Scientist: Which surface of the target, a BrnT family toxin from Archaeoglobales, does this 64-residue minibinder cover?

The target sequence is: MRLVVKHHIAMKIAKKHGVAVAEVFEVLEGDFLYMRVKGNRYRIIGKTLGGRFLTIFVDKKGQIYELVTARDSTDSEKRLYKKKMEG

The starting binder is: MPNWELELVIDRDDGDGRRLTVYYRDLDTNTRGIVSEEFSSSKEARREVVAKISAFLDRVEAAA

Computed backbone of the complex, before any changes:
Amino acid sequence: MRLVVKHHIAMKIAKKHGVAVAEVFEVLEGDFLYMRVKGNRYRIIGKTLGGRFLTIFVDKKGQIYELVTARDSTDSEKRLYKKKMEG
Amino acid sequence: MPNWELELVIDRDDGDGRRLTVYYRDLDTNTRGIVSEEFSSSKEARREVVAKISAFLDRVEAAA
Repeated sequence: MRLVVKHHIAMKIAKKHGVAVAEVFEVLEGDFLYMRVKGNRYRIIGKTLGGRFLTIFVDKKGQIYELVTARDSTDSEKRLYKKKMEG
Repeated sequence: MPNWELELVIDRDDGDGRRLTVYYRDLDTNTRGIVSEEFSSSKEARREVVAKISAFLDRVEAAA
């Protein structure tokens, strides 16, 4: 998997959602759910090493992904993660 | 204003390991480099990559 994070996206997620780029990478290095939401956009749901649930949106552009945004997961997204990752 | 990109590359192998590489690109000077490279899927290796990314970004921010 290859993910590009542009500077302005890194600043946006820090200011709007309190999410560091390092936390996005923690999620992607672990076990995560991913699903297409529309067109080339995917939603990723996973946990940081500290146990924070993040929902991450990326755009697939050929063989790479670009970070669109990242935020704390909603309660329904956490429940989906727990259901899929363990029964 | 800082003008950079990071690229995370995760290459999974057949075994228990994976290669985790973080590349940096300064778009103002068009310079490129490796921020971190790790050949393990352990929690310790993941923490190391994260620590190197955080330290690197702090240095870039301070130099800008």

Colleague: It covers the edge of the target's first strand and a neighbouring helix. The binder's first strand pairs with target Met1 to His7 through backbone hydrogen bonds. Its second strand and helix meet a patch where the target's hydrophobic Phe25 and Leu49 lie beside acidic Glu26 and Glu29. Every structure and binding verdict here comes from computation, not experiment.

Scientist: What does p.Arg47Pro do in the binder's helix?

Colleague: It ranks far lower than the start. Arg47 rests against target Leu49, whereas the mutant has no reliable placement. Proline lacks a backbone amide hydrogen and probably disrupts the helix.

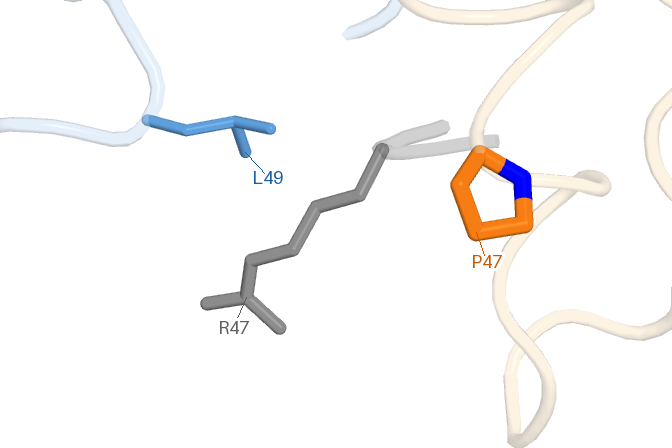
The p.Arg47Pro mutation on the earlier pose near target Leu49, with the old side chain gray, the new one orange and target residues blue. Only one of the repeated predictions is pictured each time, with dashes for its possible hydrogen bonds; the description keeps to bonds found in a majority of the models.

Scientist: And p.Leu20Phe, in the second strand?

Colleague: The rank is about the same, so the start remains the current lead. Both side chains touch target Glu29, and the ring finds no new partner.

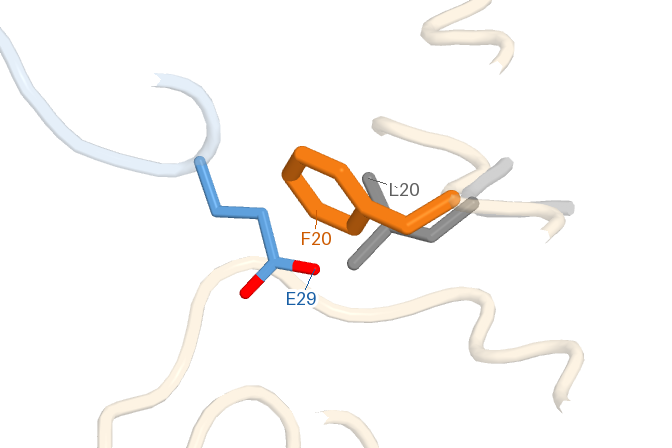
The p.Leu20Phe mutation beside target Glu29.

Scientist: How does p.Ile53Arg fare in the helix?

Colleague: It is a much poorer predicted binder. Ile53 lies against target Phe25, and with arginine the docking becomes uncertain. Burying a charge at that hydrophobic contact is probably costly.

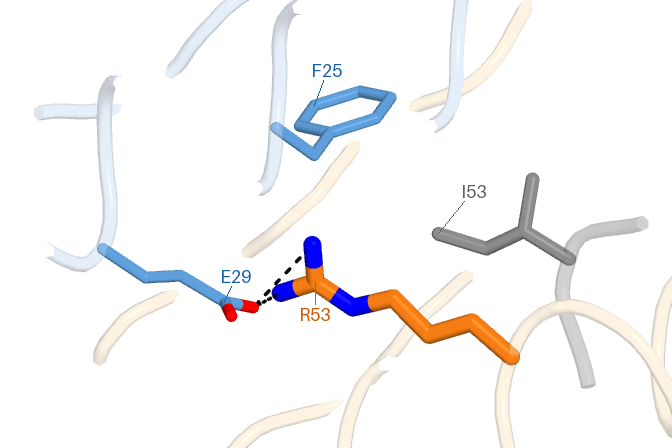
The p.Ile53Arg mutation with target Phe25 and Glu29.

Scientist: What about p.Arg46Glu, in the same helix?

Colleague: That ranks far lower. Arg46 hydrogen-bonds to the backbone of target Glu26 and touches target Glu29 and Leu49. The mutant cannot be placed confidently, plausibly because the acidic patch repels glutamate.

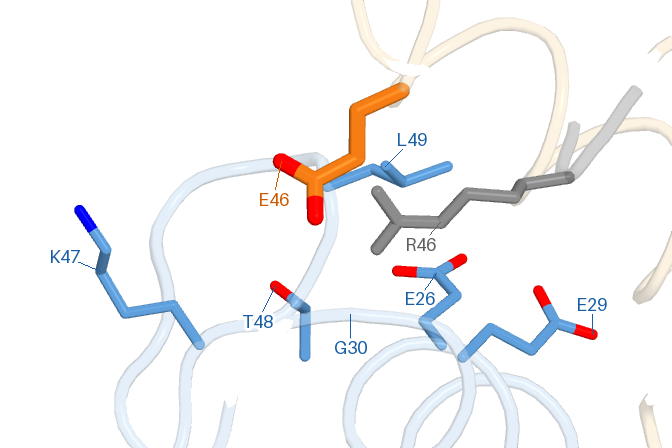
The p.Arg46Glu mutation on the earlier pose, with target Glu26, Glu29 and Leu49.

Scientist: In the first strand, what comes of p.Trp4Asp?

Colleague: A far poorer predicted binder. Trp4 covers target His7 and Ala10 and shares a backbone hydrogen bond with that histidine. No dependable complex emerges with aspartate, which may be too small and polar to replace the ring.

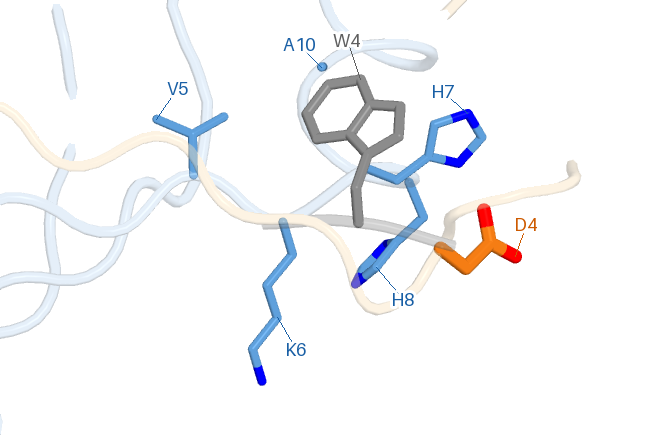
The p.Trp4Asp mutation on the earlier pose, with target His7 and Ala10.

Scientist: And p.Leu8Arg/p.Leu20Glu, across the first two strands?

Colleague: Together they rank much lower. Binder Leu8 pairs with target Leu3 and touches target Phe25 and Leu28, while binder Leu20 meets target Glu29. The mutant's position is unresolved. Either arginine among hydrophobic groups or glutamate beside another acid could be responsible.

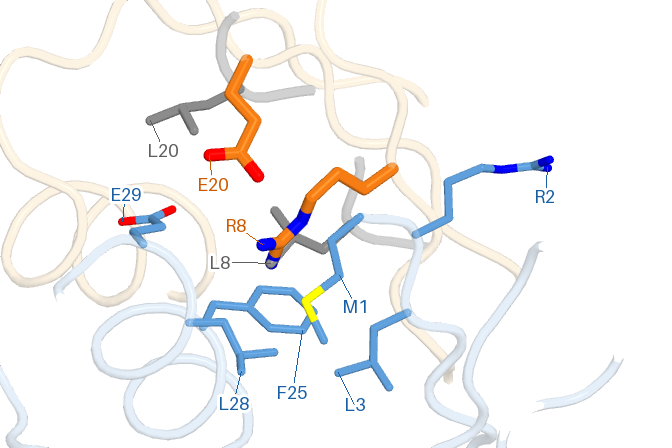
The p.Leu8Arg/p.Leu20Glu mutations on the earlier pose, with target Phe25, Leu28 and Glu29.

Scientist: What happens with p.Arg46Gln?

Colleague: The rank hardly moves, and the current lead stays. Glutamine keeps the contacts with target Glu29 and Leu49 but loses the hydrogen bond to target Glu26. Both that bond and the positive charge therefore seem dispensable.

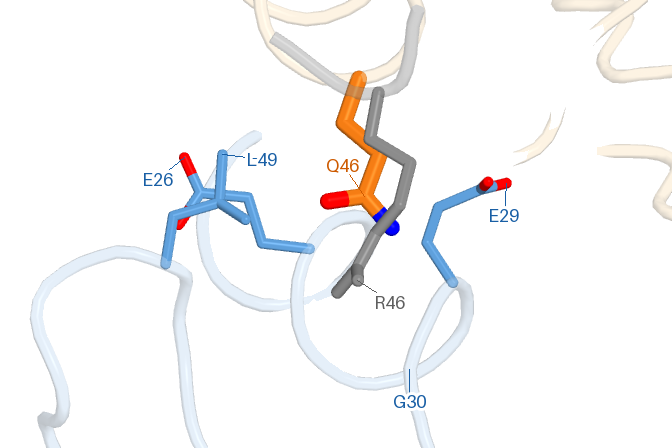
The p.Arg46Gln mutation with target Glu26, Glu29 and Leu49.

Scientist: How about p.Glu7Asp/p.Arg46Met?

Colleague: This step roughly ties with the current lead and is not kept. In the first strand, Asp7 retains the salt bridge to target Arg2 but leaves target Val4. Met46 touches target Glu29 and Leu49 without arginine's hydrogen bond. Other shifts may cancel out: binder Arg18 gains a salt bridge to target Glu29, for instance, while binder Leu8 loses target Phe25 and Leu28.

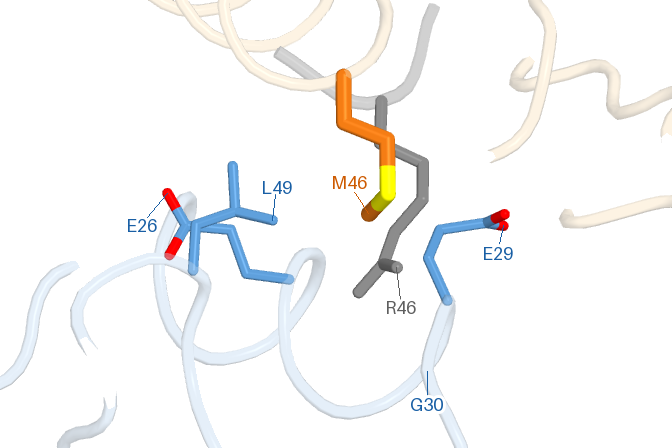
The p.Arg46Met mutation with target Glu26, Glu29 and Leu49.

Scientist: What does p.Glu5Tyr/p.Leu6Trp give?

Colleague: A much poorer predicted binder. In the paired strand, binder Glu5 contacts target Val4 and Lys6, while binder Leu6 bonds to the backbone of target Val5 and touches target Phe25. The mutant has no trustworthy docking. The bulky rings may crowd the pairing, though their effects cannot be separated.

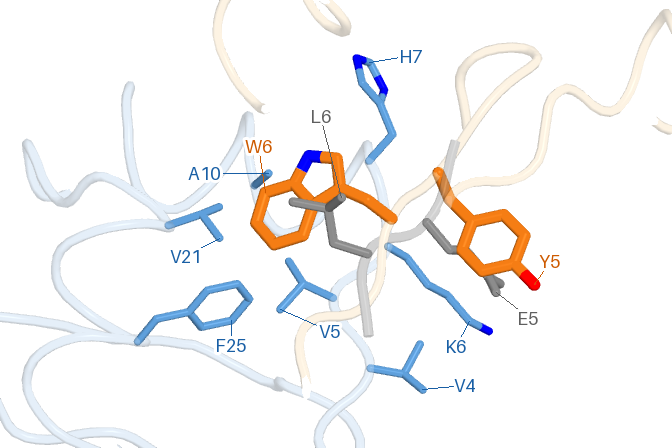
The p.Glu5Tyr/p.Leu6Trp mutations on the earlier pose, with target Val4, Lys6 and Phe25.

Scientist: And p.Trp4Tyr/p.Glu7Arg, along that strand?

Colleague: It ranks lower. Tyr4 keeps its backbone pairing with target His7 and adds a hydrogen bond to it, but no longer reaches target Ala10. Binder Arg7 still touches target Val4 but cannot form the salt bridge to target Arg2. Either loss could matter.

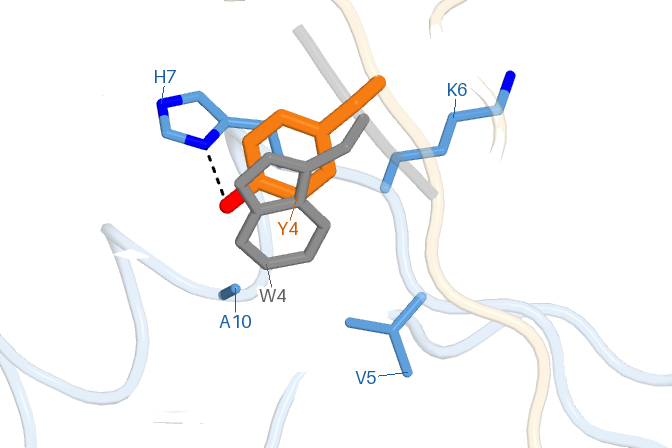
The p.Trp4Tyr mutation with target His7 and Ala10.

Scientist: Back in the helix, how does p.Val50Leu/p.Ile53Glu do?

Colleague: The pair ranks far lower. Binder Val50 and Ile53 meet target Glu26 and Phe25 respectively, and the mutant has no clear binding position. A charge at binder position 53 is again a plausible cause, but leucine's share is unknown.

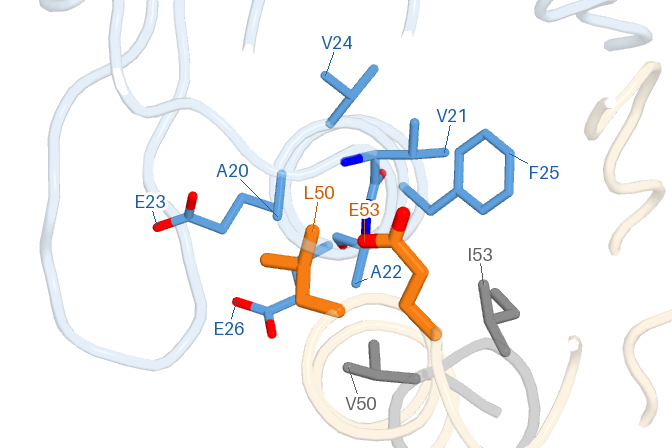
The p.Val50Leu/p.Ile53Glu mutations on the earlier pose, with target Phe25 and Glu26.

Scientist: What about p.Ser41His/p.Val50Ile?

Colleague: It is a far better predicted binder and becomes the current lead. Ser41, in a binder loop, has no steady target contact, whereas His41 hydrogen-bonds to target Glu29. Ile50, slightly larger than valine, keeps target Glu26 and also reaches target Phe25 and Leu49. More of the binder gathers around target Glu29: Arg12 bonds to its backbone, Phe39 leans against it, and Arg46 forms a salt bridge. Fuller hydrophobic packing and the new polar contacts may both help, so neither mutation gets sole credit.

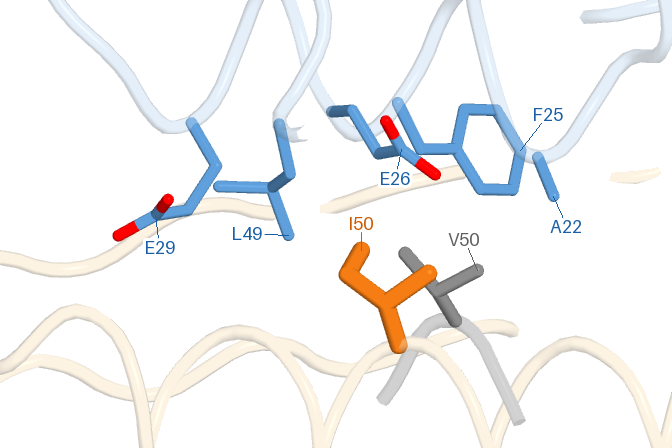
The p.Val50Ile mutation with target Phe25, Glu26 and Leu49.

Scientist: From that design, what does p.Phe39Ile/p.His41Phe do?

Colleague: It ranks much lower. Phe39, in the binder's third strand, and His41 both engage target Glu29, and neither replacement holds a steady contact. Isoleucine probably lacks the reach, and phenylalanine's ring cannot make histidine's hydrogen bond. Binder Arg12 also loses its bond to that glutamate's backbone.

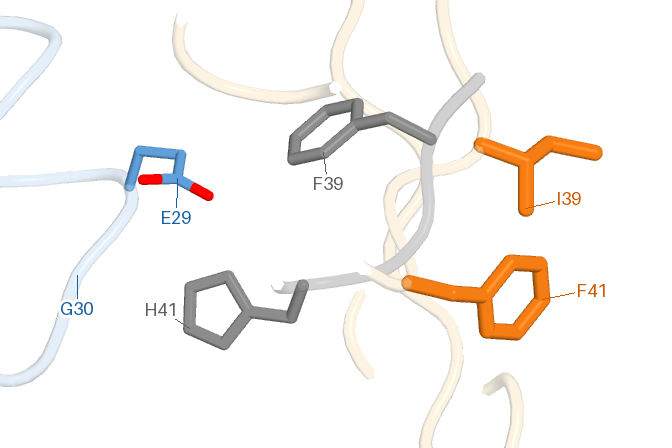
The p.Phe39Ile/p.His41Phe mutations with target Glu29 and Gly30.

Scientist: And p.Leu8Thr/p.Ile50Arg?

Colleague: That makes a far poorer predicted binder. Binder Leu8 and Ile50 both help cover target Phe25 and the nearby leucines, and the mutant cannot be docked reliably. Threonine offers less hydrophobic surface and arginine adds a long, charged chain, so either could spoil the fit.

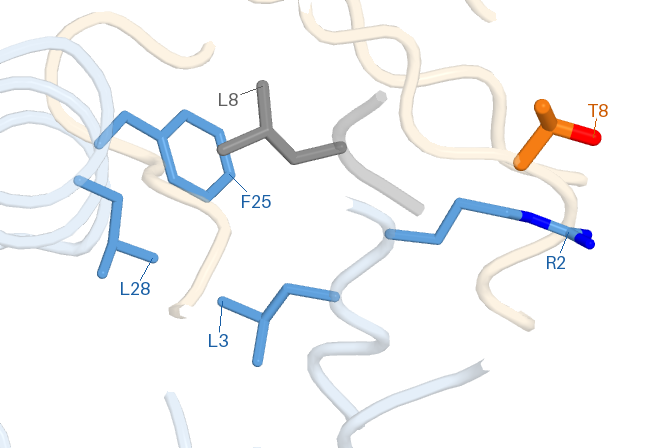
The p.Leu8Thr mutation on the earlier pose, with target Leu3, Phe25 and Leu28.

Scientist: Where does p.Trp4Leu/p.Arg46Asp rank?

Colleague: Far lower than the current lead. Leu4 keeps the backbone bond to target His7 but loses tryptophan's packing against target His7 and Ala10. Asp46 replaces the salt bridge to target Glu29 with a nearby like charge. Both changes probably cost something.

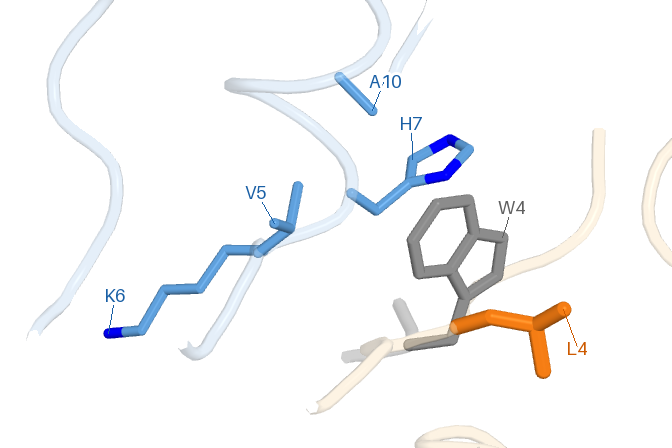
The p.Trp4Leu mutation with target His7 and Ala10.

Scientist: What follows from p.Leu20Ile/p.Arg47Trp?

Colleague: A much poorer predicted binder. In the current lead, Leu20 touches target Glu29 and Arg47 only grazes target Leu49. The mutant's placement is uncertain, and those modest contacts do not explain so large a drop.

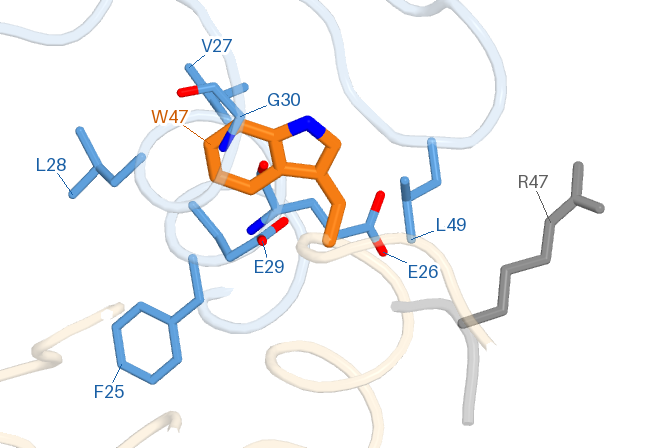
The p.Arg47Trp mutation on the earlier pose, with target Glu26, Glu29 and Leu49.

Scientist: How does p.Glu5Lys fare?

Colleague: It ranks far lower. Binder Glu5 touches target Lys6, and lysine keeps that contact while adding target Val4. Elsewhere, binder Phe39 loses target Glu29. Repulsion between the lysines is possible, although the contacts alone hardly account for the result.

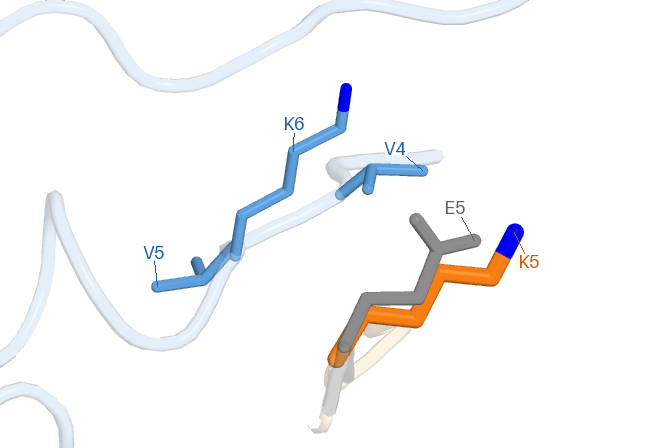
The p.Glu5Lys mutation with target Val4, Val5 and Lys6.

Scientist: And p.Leu57Tyr, further along the helix?

Colleague: This is a far poorer predicted binder. Both side chains touch target Val21, but with tyrosine, binder Pro2 loses its hydrogen bond to target His7, and binder Trp4 and Glu5 lose target Ala10 and Lys6 respectively. The larger ring may nudge that end of the binder out of place.

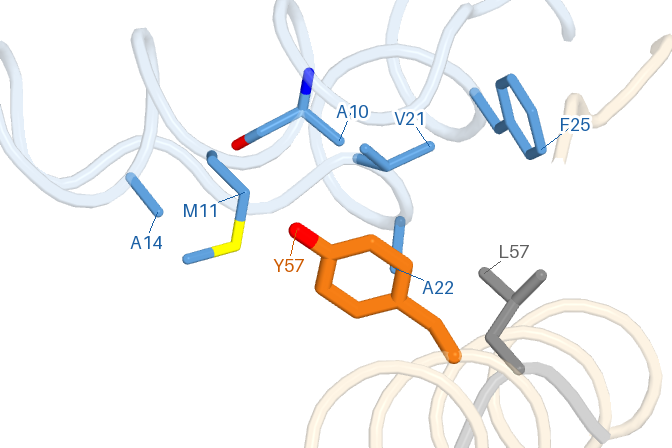
The p.Leu57Tyr mutation with target Ala10, Val21 and Phe25.

Scientist: What does p.Arg46Ile do?

Colleague: It ranks higher and becomes the current lead. Isoleucine gives up the salt bridge but still lies against target Glu29 and Leu49. Binder Ile10 and Leu20 now reach target Phe25, and binder Arg18 meets target Glu29. Meanwhile, binder Trp4 loses target Ala10, and binder Leu8 loses target Phe25 and Leu28. Since glutamine makes little difference in the starting design, the gain may reflect isoleucine's compact hydrophobic shape more than the removal of charge.

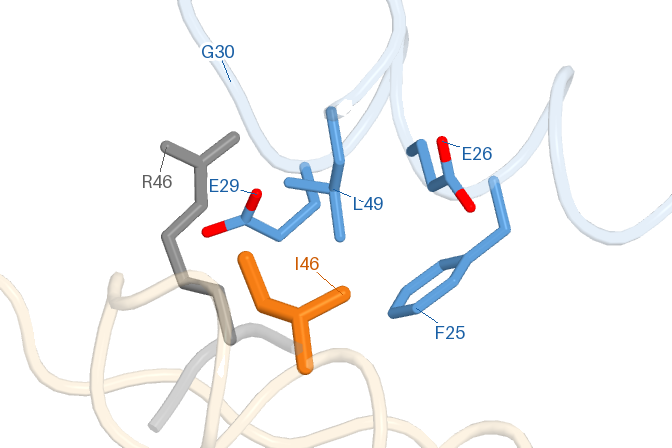
The p.Arg46Ile mutation with target Phe25, Glu29 and Leu49.

Scientist: Which design is best overall?

Colleague: The one carrying p.Ser41His/p.Arg46Ile/p.Val50Ile. It ranks far higher than the start, and its interface is confidently predicted.

Its sequence is: MPNWELELVIDRDDGDGRRLTVYYRDLDTNTRGIVSEEFSHSKEAIREVIAKISAFLDRVEAAA

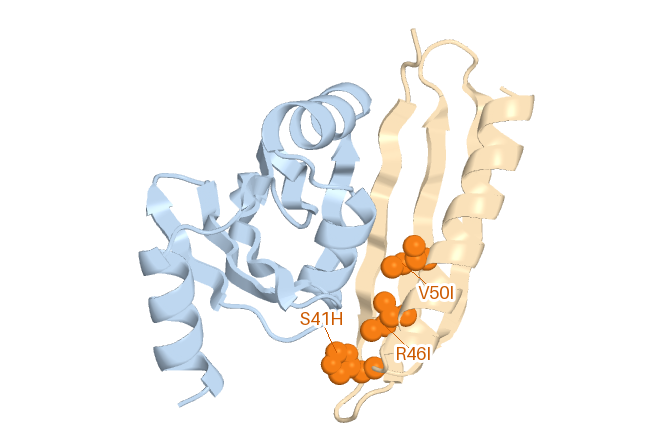
The final complex, with the target pale blue, the binder pale orange and the side chains from p.Ser41His/p.Arg46Ile/p.Val50Ile as orange spheres.

Scientist: So what does this target want from a binder?

Colleague: The predictions favor a strand that pairs with the target's edge through binder positions 4, 6, 8 and 10. Along it, they favor a large aromatic at 4 against target His7, glutamate at 5, and an acid at 7 facing target Arg2. Around target Phe25, they favor hydrophobic side chains such as binder Ile10, Leu20 and Ile50. Target Glu29 is best surrounded by polar partners, binder Arg12, Arg18 and His41, with binder Phe39 alongside and Ile46 spanning across to target Leu49.

They disfavor acids at binder positions 4 and 46, lysine at 5, proline at 47, a charge at 53 and tyrosine at 57. The preferences at binder positions 6, 7, 8, 39, 41 and 50 are less certain, because those residues change only alongside another mutation.